# Side-chain swaps in a nanobody against a DUF5680 protein

The target was a bacterial DUF5680 domain-containing protein.

Target sequence: MKGLRDFLLESNRAGYAGGDEKTWTREDDRSWTITFEDGAWKSHDNFFGGEPYGGRTVVFLAGIPVWMLVYYGWVDKSADPAKLYAVLKNALKRMPAEAPYRGPGRYEEDPFVYANTWEGALERFSGREEILEGSSLVYRADYAGGWVDKREAV

Starting nanobody: QVQLVESGGGLVQAGGSLRLSCAASERSPNTIGRGWFRQAPGKEREFVAAIASIDGYTDYADSVKGRFTISRDNNKNTISLQMNSLKPEDTAVYYCAAFELDYDSAYPDIKFHWGQGTQVTVSS

Backbone model:
């Protein structure tokens, strides 16, 4: 049975970065939901928007919420959102096992450079990802997350 | 390291009932839940039922909802699975599991601890 880290890598390949938008669910509140399941593991990603955008992923183990990631991102007004989000998707496909939150520390797709910096670890982290075109910042997203619902009820 | 021991498996006719129990060798503040999984011959191990440590919330696979009930006894550090209205397709080895937060400073994760399994056979 896989742990949380391996599930996050698997879910990422099946979700936003690697998945088919035809499988997304549009909610009555105009958000989108992406779910993925493998055995007892389930991810539930719900977000608003195309540009700018924001949302959160929650991971469940056997129905128990155990982990989440929240995020908000935008493309600079001078840049084409469709082009930047295509670069972002390519970066997200390269999610690193040591930090399975967003894309790698660095990814280049000329003329764009994706950079991602984070603090903490799987149990509690925060980070920021950016895309530069030359020296110009054209995309940024902030994120945070960690374990949830850990405290035992009395 | 926690050890889990299942009991209560056996042979039963379709429509019958069994009660499985699982004792844990120790308590852990890092256990976020416990549950039951099963594995039939030629199939992958599948989720059956779980109970959360934090508030006792229970969850069930669709195939067993309404027939199986998971419960816990915190004083005895045990969980149980009451299995009613058993069907031949419930035949499997049933495994007790504990879901543990692993605070390894380099690679924190969530890990499973498994029992050795107990056979449940439902004859038609």
């Amino acid at each position: 049975m896989k742990g949380l880290r391996d599930f996050l890598l698997e879910s990422n390949r099946a979700g936003y970065a690697g998945g088919d938008e035809k499988t997304w669910t549009r909610e009555d509140d105009r958000s989108w939901t992406i779910t993925f399941e493998d055995g007892a593991w389930k991810s539930h990603d719900n977000f608003f928007g195309g540009e700018p955008y924001g949302g959160r992923t929650v991971v469940f183990l056997a129905g128990i919420p155990v982990w989440m990631l929240v995020y908000y991102g935008w493309v600079d007004k001078s840049a084409d959102p469709a082009k930047l989000y295509a670069v972002l998707k390519n970066a997200l496909k390269r999610m690193p096992a040591e930090a399975p939150y967003r894309g790698p520390g660095r990814y280049e797709e000329d003329p764009f450079v994706y950079a991602n910096t984070w603090e903490g670890a799987l149990e509690r982290f925060s980070g920021r990802e950016e895309i530069l075109e030359g020296s110009s910042l054209v995309y940024r997203a902030d994120y945070a997350g960690g374990w949830v619902d850990k405290r035992e009820a009395v | 390291q926690v050890q889990l021991v299942e009991s209560g498996g056996g042979l039963v006719q379709a429509g019958g009932s069994l009660r499985l129990s699982c004792a844990a060798s120790e308590r852990s503040p890092n256990t976020i839940g416990r549950g039951w999984f099963r594995q039939a011959p030629g199939k992958e191990r599948e989720f059956v039922a779980a109970i959360a440590s934090i508030d006792g919330y229970t969850d069930y696979a669709d195939s067993v909802k309404g027939r199986f009930t998971i419960s816990r006894d915190n004083n005895k550090n045990t969980i149980s699975l009451q299995m009613n209205s058993l069907k031949p397709e419930d035949t499997a080895v049933y495994y007790c599991a504990a879901f543990e937060l692993d605070y390894d400073s380099a690679y924190p994760d969530i890990k499973f601890h498994w029992g050795q399994g107990t056979q449940v056979t439902v004859s038609s």

All structures and binding outcomes here were computed, not measured.

## Round 1: Y57N/Y107F/I110P

Y57N/Y107F/I110P scored far below the starting design, which served as the first reference. Binder I110 had rested against the target's hydrophobic L4, W41 and V66, and binder Y107 against target R5 and E98. Proline may have distorted the CDR3 loop, but the variant could not be placed reliably, and no single swap could be blamed.

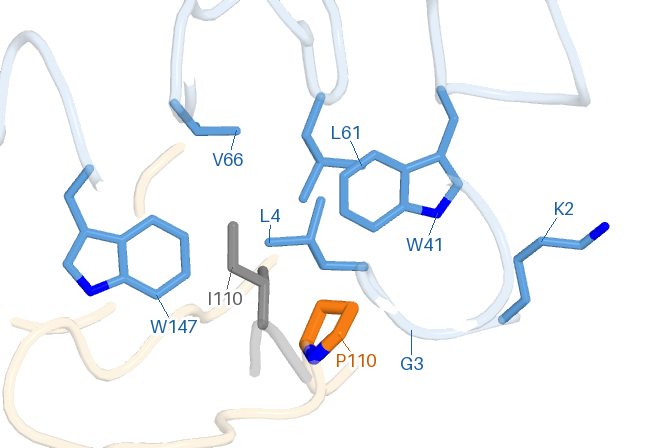
I110P near target L4, W41 and V66, with the old side chain gray, the new one orange and target residues blue. Throughout, dashed lines are the polar contacts of just the one model drawn; the text follows the consensus of the predictions, so the two can differ.

## Round 2: I54R

With I54R, in CDR2, predicted binding was essentially unchanged. Isoleucine had touched target D149, R151 and E152 and formed a backbone hydrogen bond with A153. Arginine gave up most of this for a salt bridge to D149, apparently an even trade, and was not kept.

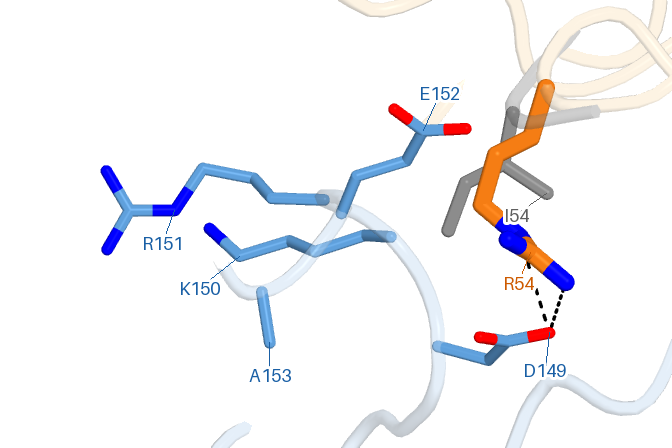
I54R beside the target stretch from D149 to A153.

## Round 3: I32M/Y107K

I32M/Y107K was predicted to bind worse than the reference. In CDR1, methionine kept the contact with target V66 and also reached D149 and K150. In CDR3, lysine lost target E98 while staying against R5. Bringing two positive charges together may have been costly, though neither swap was tested alone.

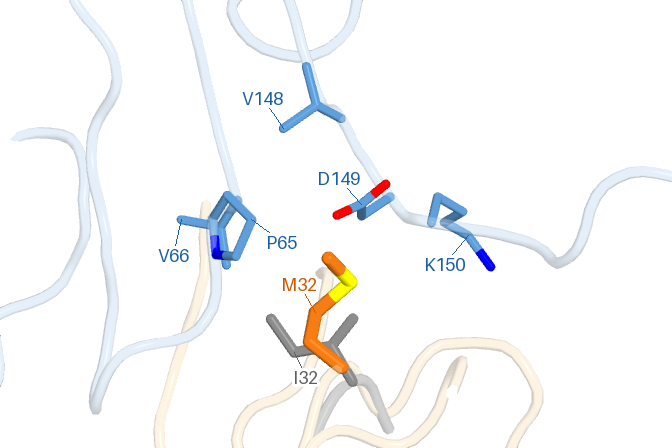
I32M with target V66, D149 and K150.

## Round 4: D109T

The single swap D109T came out far behind in the prediction. This CDR3 aspartate had lain against target G3 and L4 and hydrogen-bonded to the backbone of L4 and R5. With threonine, no dependable binding position emerged. A carboxylate suits the exposed backbone NH groups at the start of a helix, and neutral threonine probably could not replace that anchor.

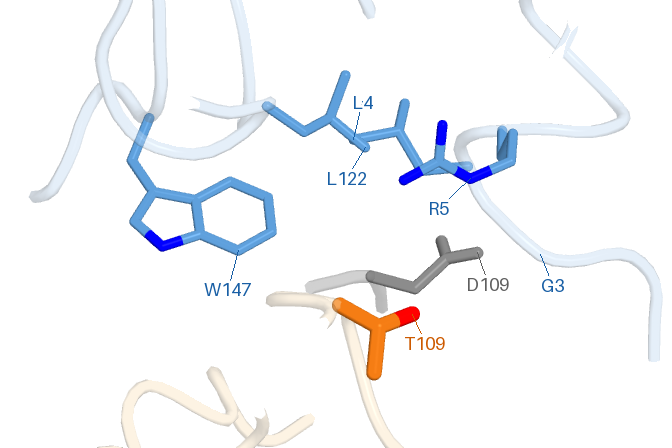
D109T next to target G3, L4 and R5.

## Round 5: G33E/Y103H/Y107F

G33E/Y103H/Y107F sharply reduced predicted binding. Binder G33 had only grazed target I64, while binder Y103 had leaned on target W147 and hydrogen-bonded to K150. Glutamate might have crowded a nonpolar spot, or histidine fallen short of its partners, but the modelled complex was too uncertain to tell.

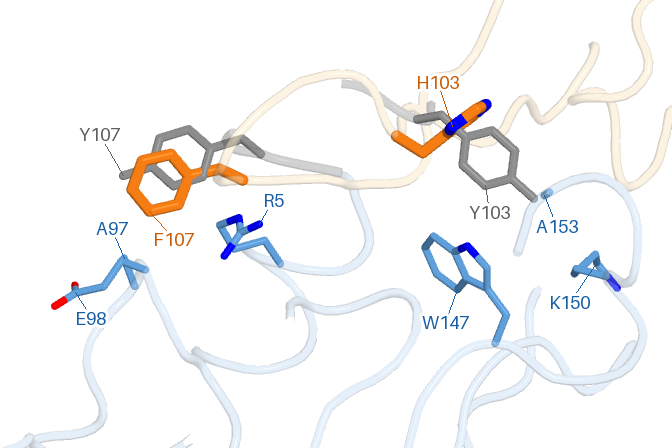
Y107F and Y103H with target R5, E98, W147 and K150.

## Round 6: F112I

F112I scored about level with the reference and was not adopted. The CDR3 phenylalanine had contacted target M1, W41 and L61, and isoleucine held on to all but W41. Meanwhile, binder I110 gained contact with target W147 and a backbone hydrogen bond to L4, which may have compensated.

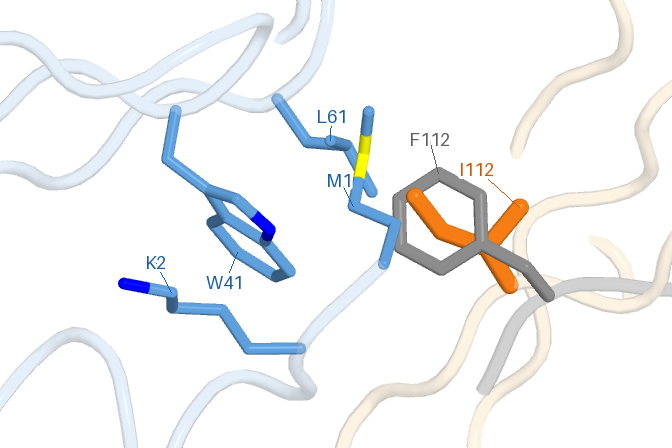
F112I among target M1, W41 and L61.

## Round 7: L101R

L101R improved predicted binding and became the reference. Like leucine, this CDR3 arginine lay against target W147 and K150, but it also hydrogen-bonded to the backbone of V148 and D149. Its long stem probably preserved the packing while its polar tip reached carbonyls that leucine could not use. Binder I32 also picked up target I64, and binder I110 picked up target W147.

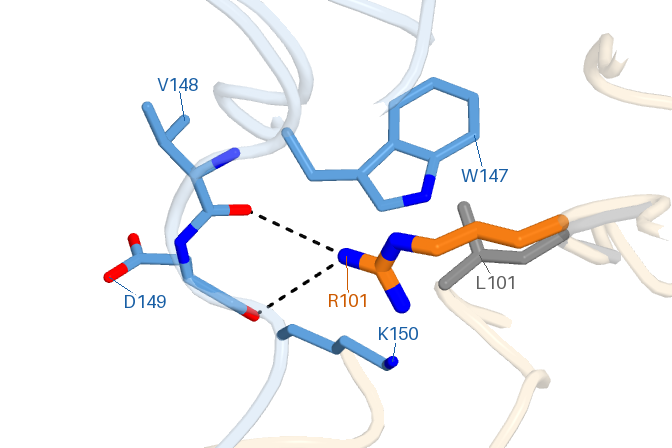
L101R alongside target W147, V148, D149 and K150.

## Round 8: I110Y

I110Y was predicted to bind far worse than the new reference. Tyrosine retained target L4, W41, V66 and W147, added L61 and hydrogen-bonded to the V66 backbone. Elsewhere, however, binder I32 lost target V66, and binder I54 lost target D149 and R151. The larger ring seemed to have won its local contacts by disturbing the wider fit.

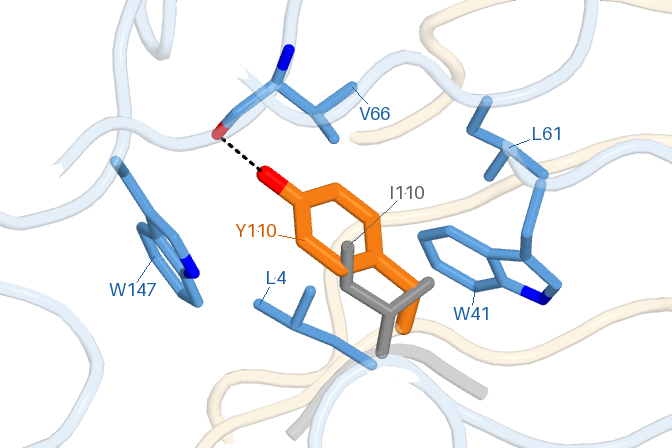
I110Y amid target L4, W41, L61, V66 and W147.

## Round 9: A52S/I54R/D55G

A52S/I54R/D55G came out ahead in the prediction and was carried forward. CDR2 now gathered around target E152, which formed hydrogen bonds with binder S52 and with the binder backbone from S53 to G56. Binder R54 left target D149 but bonded to the backbone of R151 and E152, while binder R101 lost its bond to target D149.

Binder D55 had made no lasting contact, and a flexible glycine there may have helped the loop turn toward the glutamate. Since I54R alone had been neutral earlier, the gain probably depended on the other changes around it.

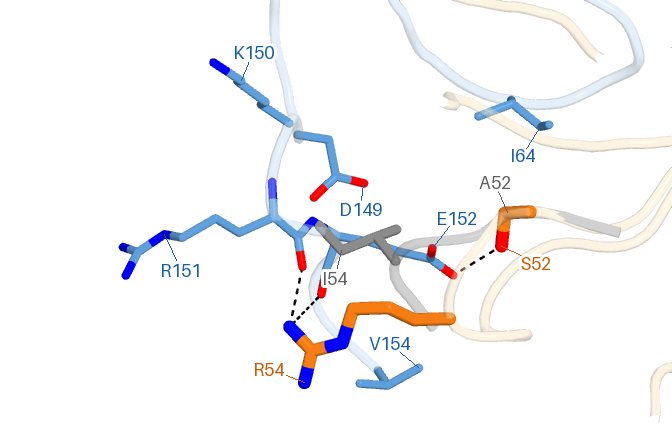
I54R and A52S with target I64, R151, E152 and V154.

## Round 10: R54S/Y57G/R101E

Predicted binding fell steeply with R54S/Y57G/R101E. Binder Y57 had touched target I64, P65, D149 and E152, hydrogen-bonding to D149, and glycine kept none of this. Binder S54 bonded to target D149 instead of E152, and binder S52 lost E152 too. Binder E101 gained a salt bridge to target K150 and a hydrogen bond to W147, but lacked arginine's bond to the V148 backbone. The new pairings apparently could not cover the combined losses.

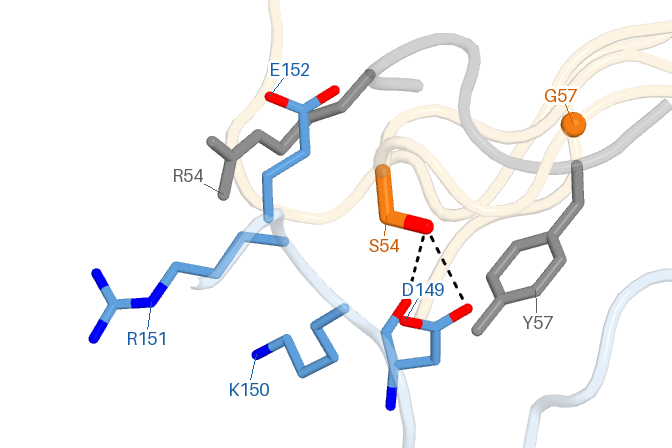
R54S and Y57G near target D149, R151 and E152, with the old binder laid onto the new pose.

## Round 11: D59Y/Y103I/D109Y

D59Y/Y103I/D109Y scored far below the reference. Binder D59 had sat against target A62 and G63, and binder Y103 had hydrogen-bonded to target W147 and K150. The variant had no trustworthy placement to compare. Given round 4, losing the binder's D109 anchor was a likely cause, though the other swaps may have contributed.

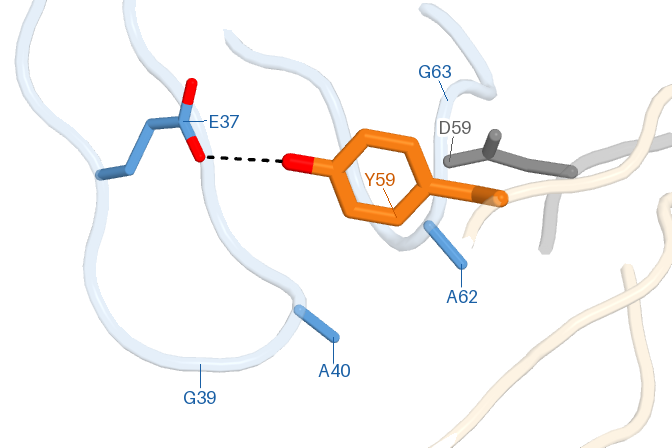
D59Y near target A40, A62 and G63.

## Round 12: S28T/Y107E

S28T/Y107E left predicted binding about where it was, and the reference stood. Binder position 28, in CDR1, had no regular contact with either side chain. Binder Y107 had rested on target R5 and E98, whereas glutamate only brushed R5, and binder D109 lost its bond to that arginine's backbone. The aromatic ring thus appeared dispensable.

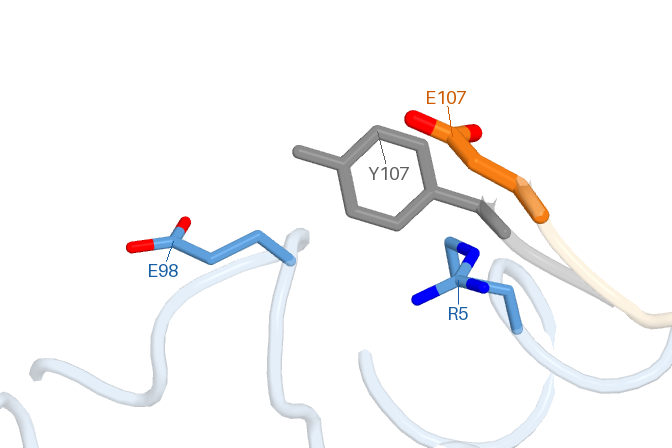
Y107E with target R5 and E98.

## Round 13: I51A/Y57G/D59V

Together, I51A/Y57G/D59V were expected to hurt binding. Binder position 51 still only skimmed target I64, and binder V59 kept aspartate's contacts with target A62 and G63. Glycine again erased the tyrosine's contacts, and several CDR2 hydrogen bonds to target E152 vanished as binder R54 formed a salt bridge with target D149. This suggested that binder Y57 helped position the loop, although Y57G was never tested alone.

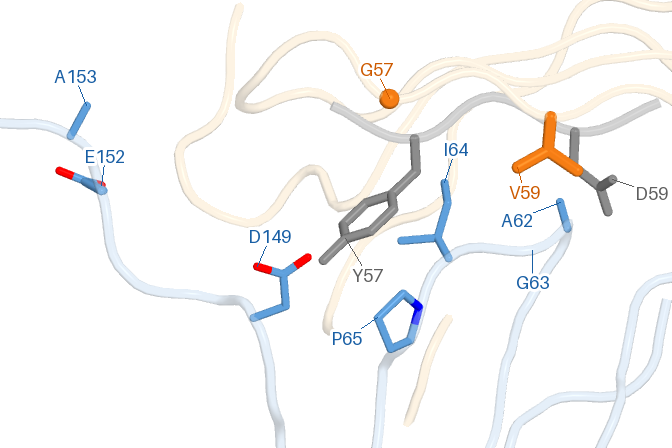
Y57G and D59V with target A62, G63, I64, P65 and E152.

## Round 14: P29E/D104S

P29E/D104S was predicted to bind better and became the reference. Neither binder position, one in CDR1 and one in CDR3, touched the target consistently before or after. Binder R54 gained contact with target R151, but binder G55 and R101 lost hydrogen bonds to target E152 and V148, respectively, and binder Y103 stopped packing against target W147. The contacts did not explain the improvement.

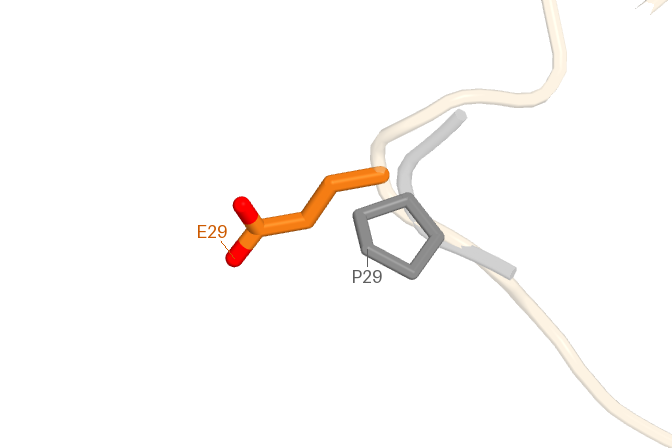
P29E, with no target residue close enough to be drawn.

## Round 15: S28T/R34M/Y107E

S28T/R34M/Y107E came out roughly even in the prediction and was not kept. The two CDR1 positions still had no persistent target contact. Binder E107 formed a salt bridge with target R5 but lost tyrosine's contact with E98, so the changes may have cancelled.

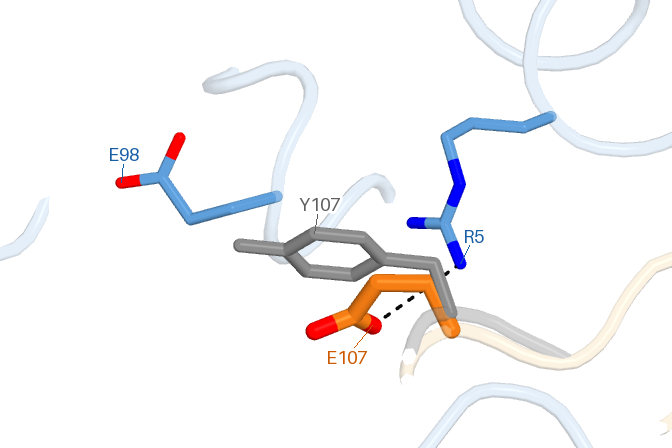
Y107E beside target R5 and E98.

## Round 16: S28T/Y107E

Tried on the current reference, S28T/Y107E again left predicted binding about unchanged and was set aside. Binder T28 found no steady partner, and binder E107 once more traded contact with target E98 for a salt bridge to R5. Leaving out R34M made no evident difference.

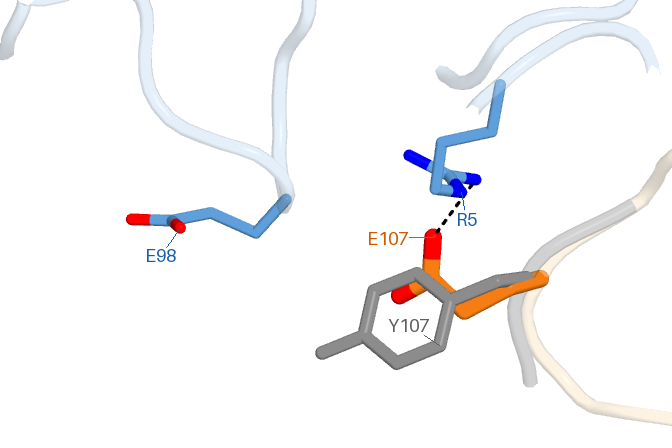
Y107E shown with target R5 and E98.

## The final design: P29E/A52S/I54R/D55G/L101R/D104S

The best design came from round 14 and included the swaps from rounds 7 and 9. It was predicted to bind far better than the start, with a confidently modelled interface.

Final nanobody: QVQLVESGGGLVQAGGSLRLSCAASERSENTIGRGWFRQAPGKEREFVAAISSRGGYTDYADSVKGRFTISRDNNKNTISLQMNSLKPEDTAVYYCAAFERDYSSAYPDIKFHWGQGTQVTVSS

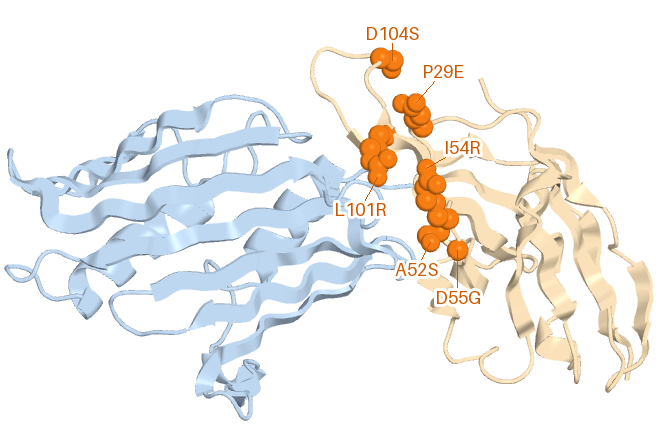
The whole final complex, with the target pale blue, the binder pale orange and the side chains that differ from the start as orange spheres.

## What the predictions favored

The predictions favored a hydrophobic centre with well-placed polar anchors. Binder I32, F99, I110 and F112 covered a patch formed by target L4, W41, L61, I64 and V66, while the binder's framework residues F37, F47 and W114 met target M1, A40 and A62. Binder position 110 did best with isoleucine, whereas 112 accepted phenylalanine or isoleucine.

Among the binder's polar positions, the clearest preferences were aspartate at 109, for the backbone of target L4 and R5, and arginine at 101, beside target W147. CDR2 did best with S52, R54 and G55 as a set, and with Y57 retained against target I64 and P65. The loop's hydrogen bonds to target E152 were a less certain feature, since they did not stand out in the final interface. Binder E29 and S104 helped as a pair for unclear reasons, and position 107 tolerated tyrosine or glutamate.

The changes to avoid in the binder were replacing D109, putting a bulky ring at 110 and, on the weaker evidence of combined swaps, removing Y57 or Y103. An extra salt bridge or hydrogen bond was no guarantee of better predicted binding, especially when it cost contacts elsewhere.